# A nanobody against molybdopterin-synthase adenylyltransferase, round by round

The starting design is a nanobody that sits against a sheet and neighbouring loops of molybdopterin-synthase adenylyltransferase from Burkholderiales.

Target: MKDLEHEASGNVFPGDLRERVSRQMILRELGEKGQAAISSAHFLVIGAGGLGSPAILYLAAAGAGTITVVDADTVSVSNLSRQILHTTSTVNVNKAKSAAIAVERLNPHCRIIPVPEFADAVKLKALVKNVDVILDCTDNLATRIAVSRAAHDAGKPLVFASAVRFSGQLTVFDPSVPESPCFECIFEEDDPGNDVKAAAVGVFSSVTGIVGTLQATEALKIAAGIGSTLCGRMLFIDALNMQFDTIKVKRRKRCPVCGERH

Starting nanobody: DVQLVESGGGLVQPGGSLRLSCAASESIESIAFLAWYRQGPGEQRELVAVIAQDLRKIYADSVKGRFTISRDNAKNMVYLLMSNLRPEDTAVYYCNRLLREPWGQGTQVTVSS

Backbone model:
Amino acid sequence: MKDLEHEASGNVFPGDLRERVSRQMILRELGEKGQAAISSAHFLVIGAGGLGSPAILYLAAAGAGTITVVDADTVSVSNLSRQILHTTSTVNVNKAKSAAIAVERLNPHCRIIPVPEFADAVKLKALVKNVDVILDCTDNLATRIAVSRAAHDAGKPLVFASAVRFSGQLTVFDPSVPESPCFECIFEEDDPGNDVKAAAVGVFSSVTGIVGTLQATEALKIAAGIGSTLCGRMLFIDALNMQFDTIKVKRRKRCPVCGERH
Amino acid sequence: DVQLVESGGGLVQPGGSLRLSCAASESIESIAFLAWYRQGPGEQRELVAVIAQDLRKIYADSVKGRFTISRDNAKNMVYLLMSNLRPEDTAVYYCNRLLREPWGQGTQVTVSS
């Protein structure tokens, strides 16, 4: 493992990157060392829709080194009210490619790798090997299960969120923490409520903005090694009444994914 | 501002069933999360189950597969259907909006050994 202080002592912020990130780099908790860690980190974002849009934009703006974005869908007009990565000019473009266009315009120092494919288990297993933090920005149970299992098997931290109507949920699953729950510790795969899509029941557009931005915040803290994460806690968001609460969540000893791991 | 009143507790033999009810003073349709908690003698209050506005459910590991939380927005009711009850399920059960003061009086469930 290379010494992060070595990277901070040279010109780790080429071009105008130092100026771009200067407002956050002056934060004592982050500093030059924490910013350098963000600028060398590789983030994997599954989904470039309502959650993925703010998450990807804020990762890029914060100076993320590399972002891989996975999405098989194309941009439609009906997405434009909440999926702020996408514009009228990118209608009918693949969402991962549209994200790359947006990131290149926003911060050319951020390397973005679009993967215009469906995130099945085989693809995910390959993608998680070389990333530092995974963000699950998807809206369906099958993909959430596949992402969670791939992240767990690879030993990678996963930032999970969901948003429907006026509500959101957010947590971090970290397989390196022995007491960390995983997705299946908390949610049952055969519960129809766990497979509710925003397109079917609606979502207030800015709620995906709030929740996706919080996903980026958690991911950046993990990459920088600062603060404390939501691992072991779940944030419940009631945006209609502006109520935010955390509840402790525990690993299940008999979980089919993580229960008997050593 | 929303009052939640618990009922349906009682004495039951091991292996038995009870349905707890929680009546709300106002519409619950807009309430994002509703939950059941329980507190045994000398213990801290612990989460039993949460139900979201979109019907997503979370259960404590100790009750998963035995308890079912549900909400009926038309009747302003939250329910906890408890089956295969055990002595360790003995507690005062509370309905709440995720750790919001004030707590109700709760409803006592006693599983005789």
């Amino acid at each position: 493992m290379k010494d992060l202080e070595h990277e901070a002592s040279g010109n780790v912020f080429p071009g105008d990157l130092r100026e771009r990130v200067s407002r956050q780099m002056i934060l004592r908790e982050l500093g030059e060392k924490g910013q350098a860690a963000i600028s060398s980190a590789h983030f994997l974002v599954i989904g470039a829709g309502g959650l993925g849009s703010p998450a990807i934009l804020y990762l890029a703006a914060a100076g993320a080194g590399t972002i891989t974005v996975v999405d098989a869908d194309t941009v439609s007009v009906s997405n434009l009210s909440r999926q702020i990565l996408h514009t009228t000019s990118t209608v009918n473009v693949n969402k991962a490619k549209s994200a790359a266009i947006a990131v290149e315009r926003l911060n050319p120092h951020c390397r973005i790798i679009p993967v215009p494919e469906f995130a099945d288990a085989v693809k995910l297993k390959a993608l998680v090997k070389n990333v530092d933090v995974i963000l699950d920005c998807t809206d369906n149970l099958a993909t959430r299960i596949a992402v969670s299992r791939a992240a767990h098997d690879a030993g990678k931290p996963l930032v999970f969120a969901s948003a429907v109507r006026f509500s959101g949920q957010l947590t971090v699953f970290d397989p390196s923490v022995p007491e960390s729950p995983c997705f299946e510790c908390i949610f049952e795969e055969d519960d129809p409520g766990n497979d509710v899509k925003a397109a079917a029941v609606g979502v207030f557009s800015s709620v995906t903005g709030i929740v996706g931005t919080l996903q980026a915040t958690e991911a950046l803290k993990i990459a920088a090694g600062i603060g404390s994460t939501l691992c072991g806690r779940m944030l419940f968001i009631d945006a209609l009444n502006m109520q935010f609460d955390t509840i402790k969540v525990k690993r299940r000893k008999r979980c089919p994914v993580c229960g008997e791991r050593h | 501002d929303v009052q939640l009143v618990e009922s349906g507790g009682g004495l039951v033999q091991p292996g038995g069933s009870l349905r707890l009810s929680c009546a709300a003073s106002e519409s619950i349709e807009s309430i994002a999360f509703l939950a059941w908690y329980r507190q045994g003698p000398g213990e801290q209050r612990e989460l039993v189950a949460v139900i979201a506005q979109d019907l997503r459910k979370i259960y404590a590991d100790s009750v998963k597969g035995r308890f079912t939380i549900s909400r009926d927005n038309a009747k302003n009711m939250v329910y906890l259907l408890m089956s295969n009850l055990r002595p360790e399920d003995t507690a005062v059960y509370y309905c709440n909006r995720l750790l919001r003061e004030p707590w109700g009086q709760g409803t006592q469930v006693t599983v005789s050994s």

Numbering is sequential along each chain, without an antibody scheme; every residue named here above 113 belongs to the target. All structures and outcomes are computed, and none rests on a binding measurement.

The binder's Phe33 (CDR1), Val50 and Ile58 (CDR2) and Leu98 (CDR3) gather around target Phe236. At the edges, binder Lys57 forms a salt bridge with Asp191, and Arg100 with Asp245. Each round mutates the working design, the best so far, and is compared with it.

## CDR1 and CDR2 along the sheet

Q: In round 1, how does predicted affinity change with p.Glu29Ile and p.Ile58Met?

A: It rises, and both mutations enter the working design. In CDR1, Glu29 has no stable contact, and isoleucine only grazes target Arg165. Met58 keeps isoleucine's contacts with Ile186, Phe187 and Phe236 and adds Met234. A flexible chain may suit this hydrophobic patch, but this round cannot divide the credit.

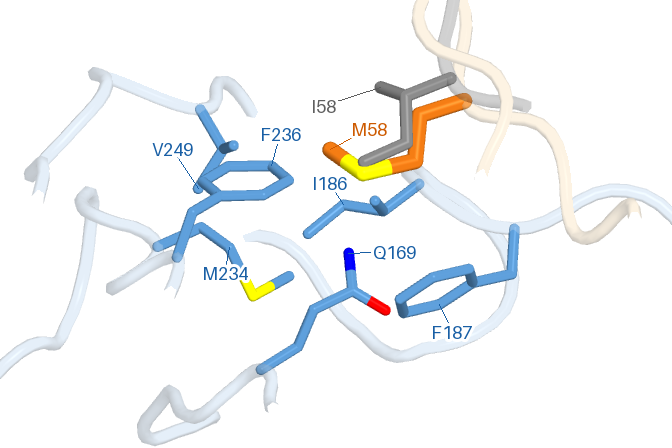
The p.Ile58Met site with target Ile186, Phe187, Met234 and Phe236, showing the old side chain in gray, the new in orange and the target's residues in blue. Dashes in these pictures mark polar contacts in a single prediction; only those that persist from model to model count as bonds in the text.

Q: Would p.Gln53Thr with p.Leu55Glu count as affinity maturation?

A: No, predicted affinity stays about flat, and neither is kept. Thr53 rests against target Arg165 as glutamine does. Leu55 has no lasting partner, and glutamate merely brushes Gly193, so little changes at these CDR2 positions.

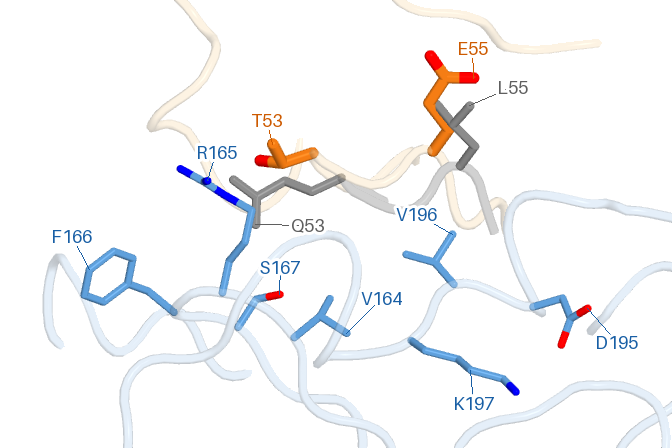
The p.Gln53Thr and p.Leu55Glu sites near target Arg165, Ser167 and Val196.

## CDR3 and its CDR2 neighbours

Q: Can we order p.Gln53Ser with p.Arg100Pro without worrying about binding?

A: No, binding is predicted to drop, so we leave them out. The variant cannot be placed reliably. Serine shortens the side chain beside target Arg165, while proline can supply neither Arg100's hydrogen bond to Gln243 nor its salt bridge to Asp245. Either change could be responsible.

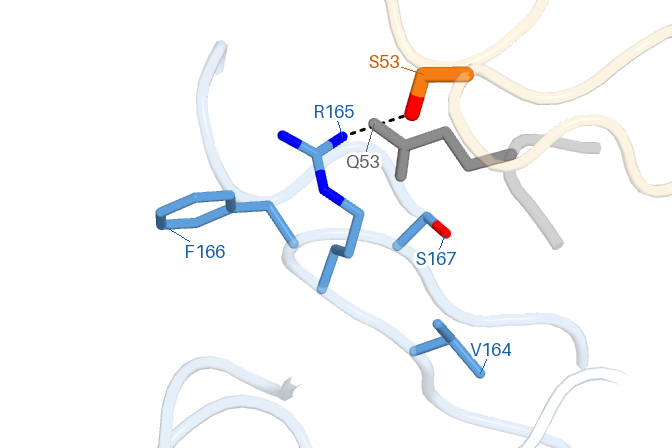
The p.Gln53Ser site with target Val164, Arg165, Phe166 and Ser167.

Q: What happens to binding in the p.Leu98Arg variant?

A: Predicted binding goes down sharply, and Leu98 stays. Leucine lies against target Phe236 and Ile247; with arginine, no dependable binding arrangement emerges. A long, charged side chain probably fits this greasy surface poorly.

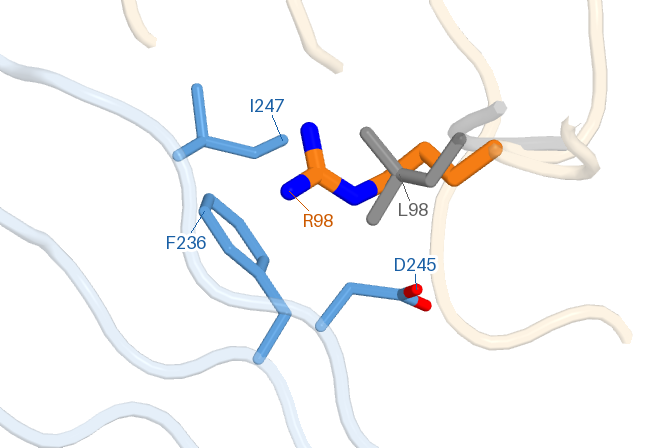
The p.Leu98Arg variant, laid onto the earlier pose, with target Phe236, Asp245 and Ile247.

Q: True or false: p.Lys57Asp with p.Arg97Asn makes a weaker binder.

A: False; predicted binding barely shifts, and the working design stands. Position 57 now only skims the target, whichever charge it carries. Arg97 grazes Asp238 and Asn241, whereas asparagine hydrogen-bonds to Gln243. Binder Asp54 gains a salt bridge to Arg165, but Arg56 loses hydrogen bonds to Ser162 and Gln169, so gains and losses may cancel.

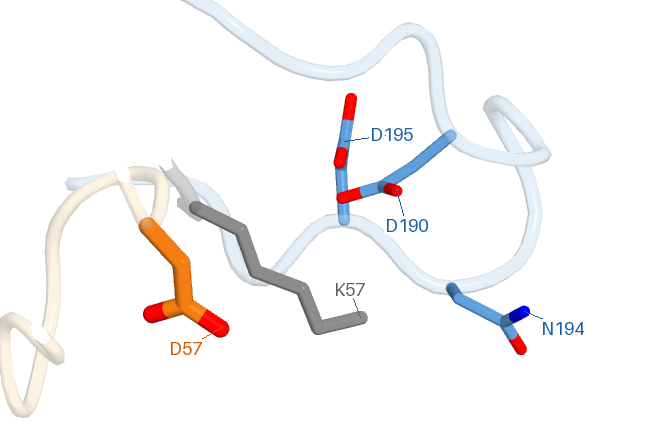
The p.Lys57Asp site with target Asp190, Asn194 and Asp195.

Q: How does predicted affinity respond to p.Tyr59Thr with p.Leu98Asp?

A: It falls steeply, and both are discarded. The model finds no convincing placement. Threonine removes the CDR2 ring lying on target Glu188, and aspartate brings a charge to the site facing Phe236 and Ile247. Round 4 makes position 98 a suspect, without clearing Thr59.

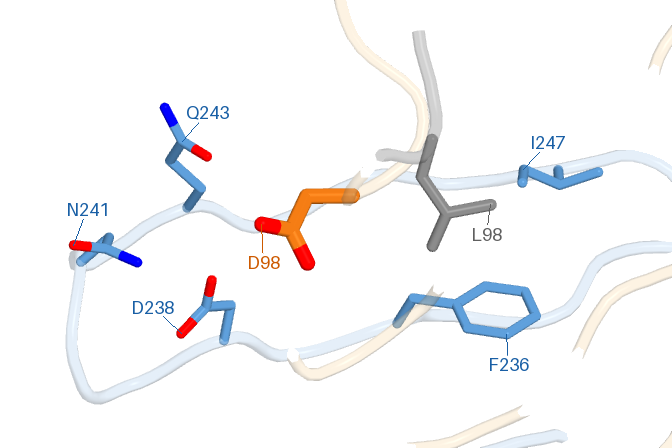
The p.Leu98Asp variant, laid onto the earlier pose, with target Phe236, Asp238 and Ile247.

Q: Does p.Ser30Glu with p.Arg100Asn mature affinity?

A: No, it erodes predicted affinity and is set aside. The pose becomes uncertain. Ser30 in CDR1 hardly reaches target Leu240, while Arg100 engages Gln243 and Asp245. Short, neutral asparagine cannot form a salt bridge, a plausible cost, though Glu30 may contribute.

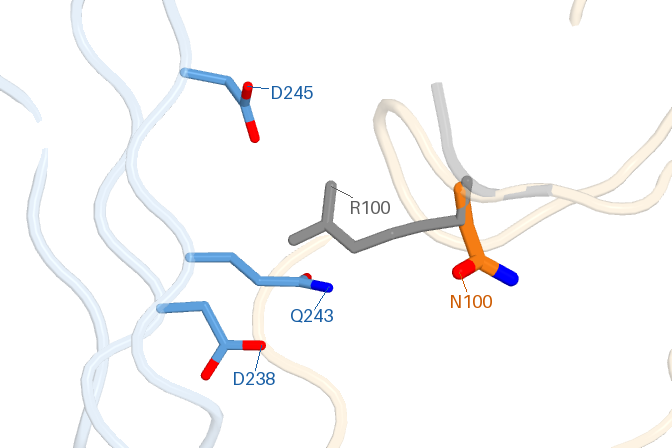
The p.Arg100Asn site with target Asp238, Gln243 and Asp245.

## The target's 183–189 segment and the nearby sheet

Q: Can we order p.Tyr59Phe without fear of losing binding?

A: Yes, binding is predicted to improve, and Phe59 joins the working design. The ring still lies on target Glu188, and its backbone now hydrogen-bonds to that of Ile186. Binder Lys64 gains a salt bridge to Glu189, and Arg56 meets Phe187. Removing the hydroxyl may let this stretch settle closer.

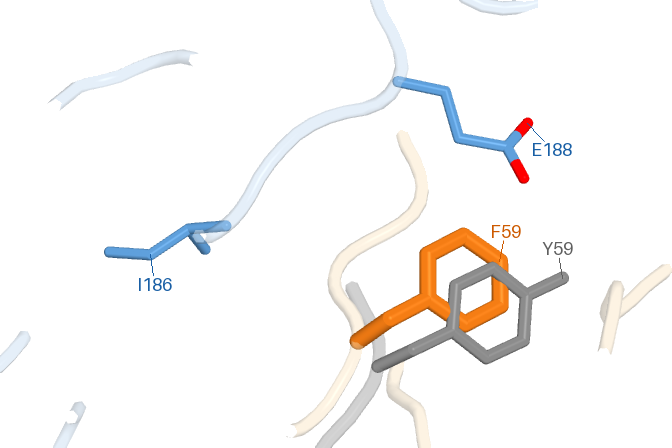
The p.Tyr59Phe site with target Ile186 and Glu188.

Q: What becomes of binding with p.Arg56Phe?

A: It is expected to stay put, so Arg56 remains for this round. Arginine lies against target Phe187 and the like-charged Arg144. Phenylalanine touches both without the repulsion, yet brings no clear benefit; the contacts do not say why.

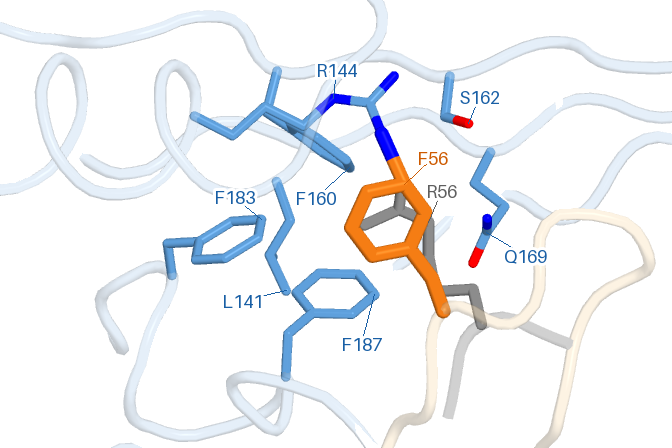
The p.Arg56Phe site with target Arg144, Phe160, Phe183 and Phe187.

Q: True or false: p.Phe33Arg with p.Leu55Ala weakens the binder.

A: True, it is predicted to be far weaker, and neither is retained. No trustworthy pose results. Phe33 covers target Ser167, Gln169 and Phe236, whereas Leu55 only brushes Gly193 and Asn194. Trading that central ring for a charge is the likelier cause, though it is not tested alone.

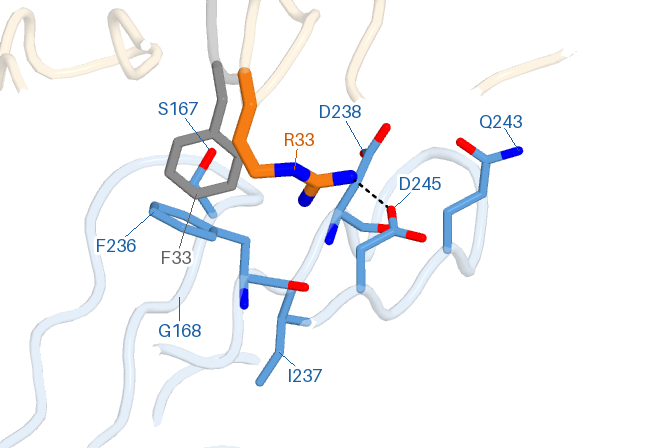
The p.Phe33Arg site with target Ser167, Phe236, Ile237 and Asp238.

## Around target Ile247 and Leu240

Q: How does p.Leu98Phe change predicted affinity?

A: It falls, and leucine stays. The ring keeps target Phe236 and Ile247 and adds Asp245. However, binder Leu99 leaves Ile247, and the Phe59 backbone bond and Lys64–Glu189 salt bridge disappear. The extra bulk seems to shift the binder, so being hydrophobic is not enough here.

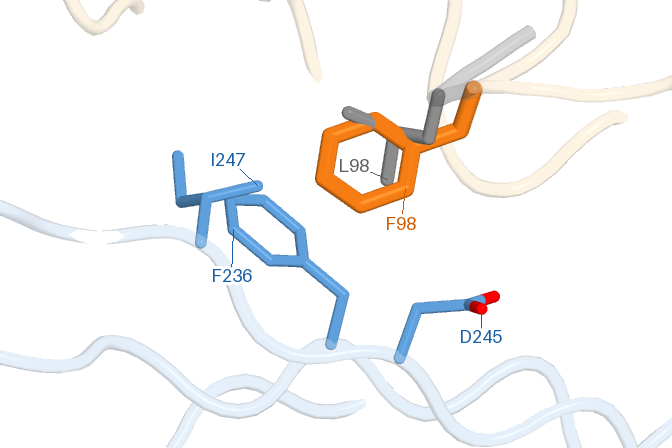
The p.Leu98Phe site with target Phe236, Asp245 and Ile247.

Q: Is p.Ser30Phe with p.Leu99Met an affinity-maturing change?

A: No, predicted affinity declines, and we keep neither. Phe30 makes fuller contact with target Leu240 than serine does, but Met99 loses leucine's hold on Ile247. The Phe59 backbone bond also goes. A gain at the rim apparently fails to offset these losses.

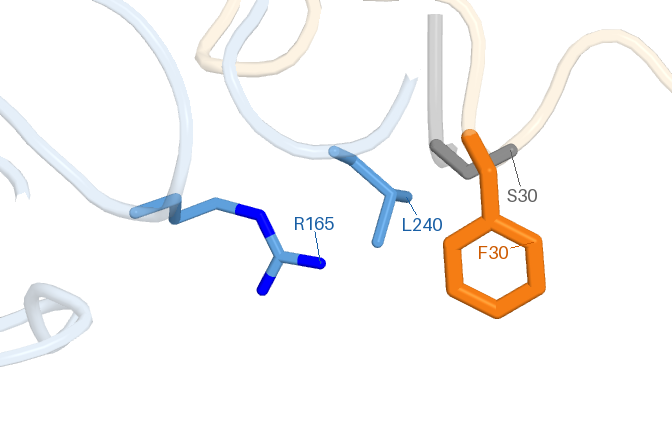
The p.Ser30Phe site with target Arg165 and Leu240.

Q: Is p.Leu98Asp with p.Leu99Ile safe to order?

A: No, binding is expected to drop heavily, and the pair is rejected. Both leucines normally meet target Ile247, and this variant has no reliable placement. Isoleucine is the milder change; charged Asp98, shared with round 6, is the stronger suspect.

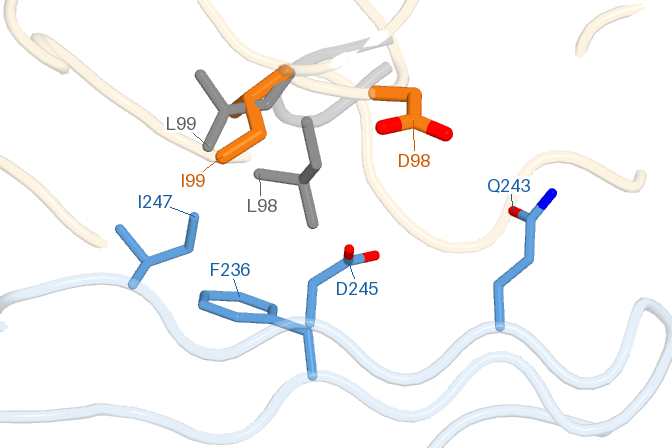
The p.Leu98Asp and p.Leu99Ile variant, laid onto the earlier pose, with target Phe236, Asp245 and Ile247.

Q: What happens to binding with p.Ser30Met and p.Leu98Tyr?

A: It goes far down in the prediction, leaving the working design unchanged. The pose is unresolved. Ser30 has only a glancing contact with Leu240 to lose, while tyrosine brings bulk and a hydroxyl to the site facing Phe236 and Ile247. That fits a preference for leucine, although Met30 is not excluded.

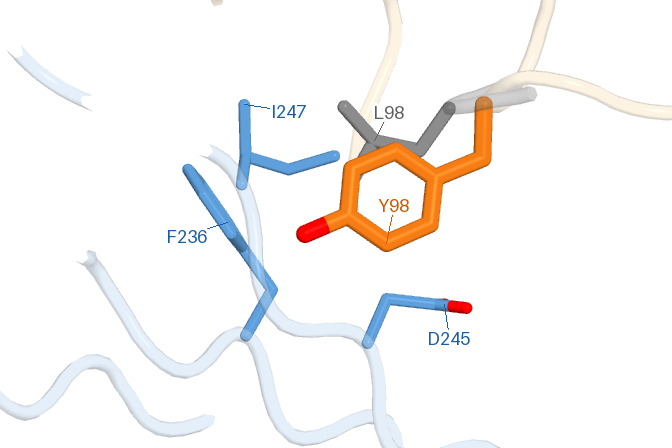
The p.Leu98Tyr variant, laid onto the earlier pose, with target Phe236, Asp245 and Ile247.

## CDR2 around target Phe187

Q: True or false: p.Met58Ile makes a weaker binder.

A: True, it is predicted to be weaker, so Met58 stays. Isoleucine retains target Phe187, Met234 and Phe236 and even adds Ile186. Yet the Phe59 backbone bond, the Lys64–Glu189 salt bridge and Leu99's contact with Ile247 are lost. This reversal isolates one mutation from round 1 and suggests that methionine helps by letting its neighbours seat well, rather than by reaching Met234.

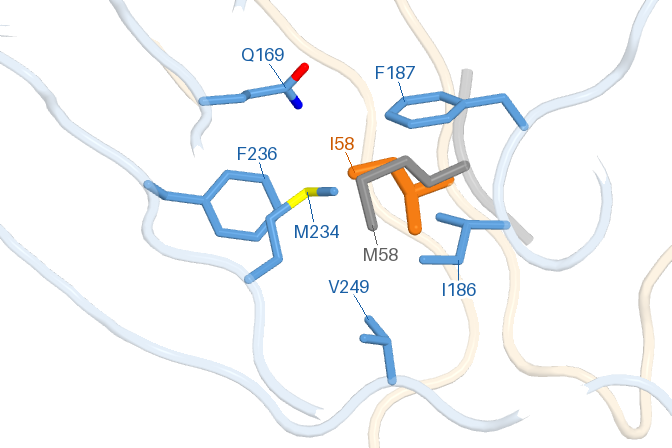
The p.Met58Ile site with target Ile186, Phe187, Met234 and Phe236.

Q: How does predicted affinity move with p.Arg56Met?

A: It rises, and Met56 is carried forward. The side chain no longer presses on target Arg144 and instead nestles against Phe183 and Phe187, while framework Leu47 regains contact with Ile247. Since neutral phenylalanine brings no gain, shape probably matters as well as charge.

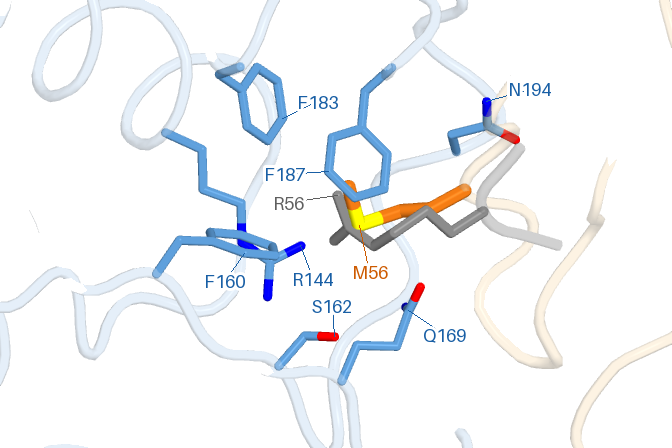
The p.Arg56Met site with target Arg144, Phe183 and Phe187.

Q: Would p.Leu55Asp with p.Met56Leu count as affinity maturation?

A: Yes, predicted affinity improves, and both are adopted. Position 55 moves from target Asn194 to Val196. Leu56 keeps Phe187 and exchanges Phe183 for Phe160, while Met58 loses Met234. Leucine plausibly suits this aromatic pocket, but the contacts offer no clear role for aspartate's charge, and neither mutation is tested alone.

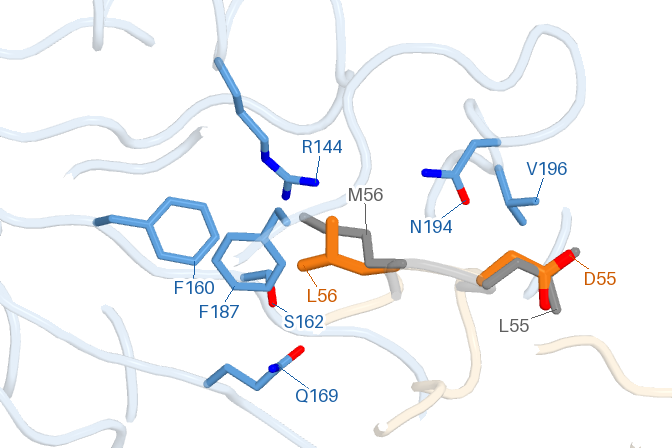
The p.Met56Leu and p.Leu55Asp sites with target Phe160, Phe187, Asn194 and Val196.

## What this target wants

The best design overall comes from round 17 and carries p.Glu29Ile, p.Leu55Asp, p.Arg56Leu, p.Ile58Met and p.Tyr59Phe. It is predicted to bind far better than the start, with a confidently modelled interface.

Final nanobody: DVQLVESGGGLVQPGGSLRLSCAASESIISIAFLAWYRQGPGEQRELVAVIAQDDLKMFADSVKGRFTISRDNAKNMVYLLMSNLRPEDTAVYYCNRLLREPWGQGTQVTVSS

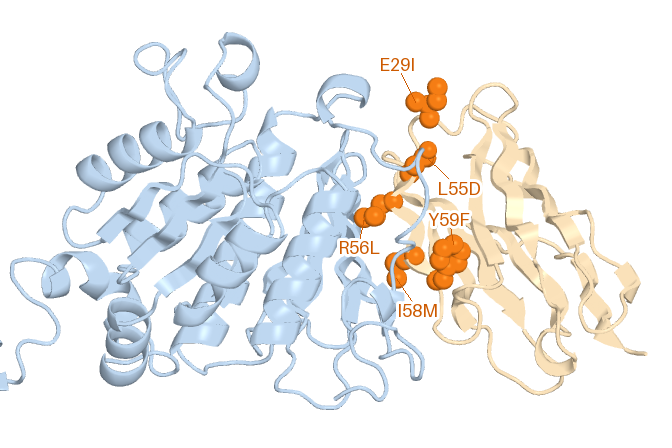
The whole final complex, with the target in pale blue, the binder in pale orange and side chains that differ from the start as orange spheres.

The predictions favor a closely fitted hydrophobic centre: binder Phe33, Met58 and Leu98 on target Phe236, Leu98 and Leu99 on Ile247, and a neutral, non-aromatic chain such as leucine or methionine at 56 beside Phe187. They favor phenylalanine over tyrosine at 59, whose backbone bond to Ile186 accompanies the salt bridge from binder Lys64 to Glu189. They also support keeping Arg100 near the target's Asp238, Gln243 and Asp245, although it is only ever mutated in pairs. Positions 53, 55, 57 and 97 appear more tolerant.

The changes to avoid, by these predictions, are charges or rings at 98, isoleucine at 58 and probably a charge at 33. An added local contact is a poor guide when the CDR2 backbone loses its hold on the target.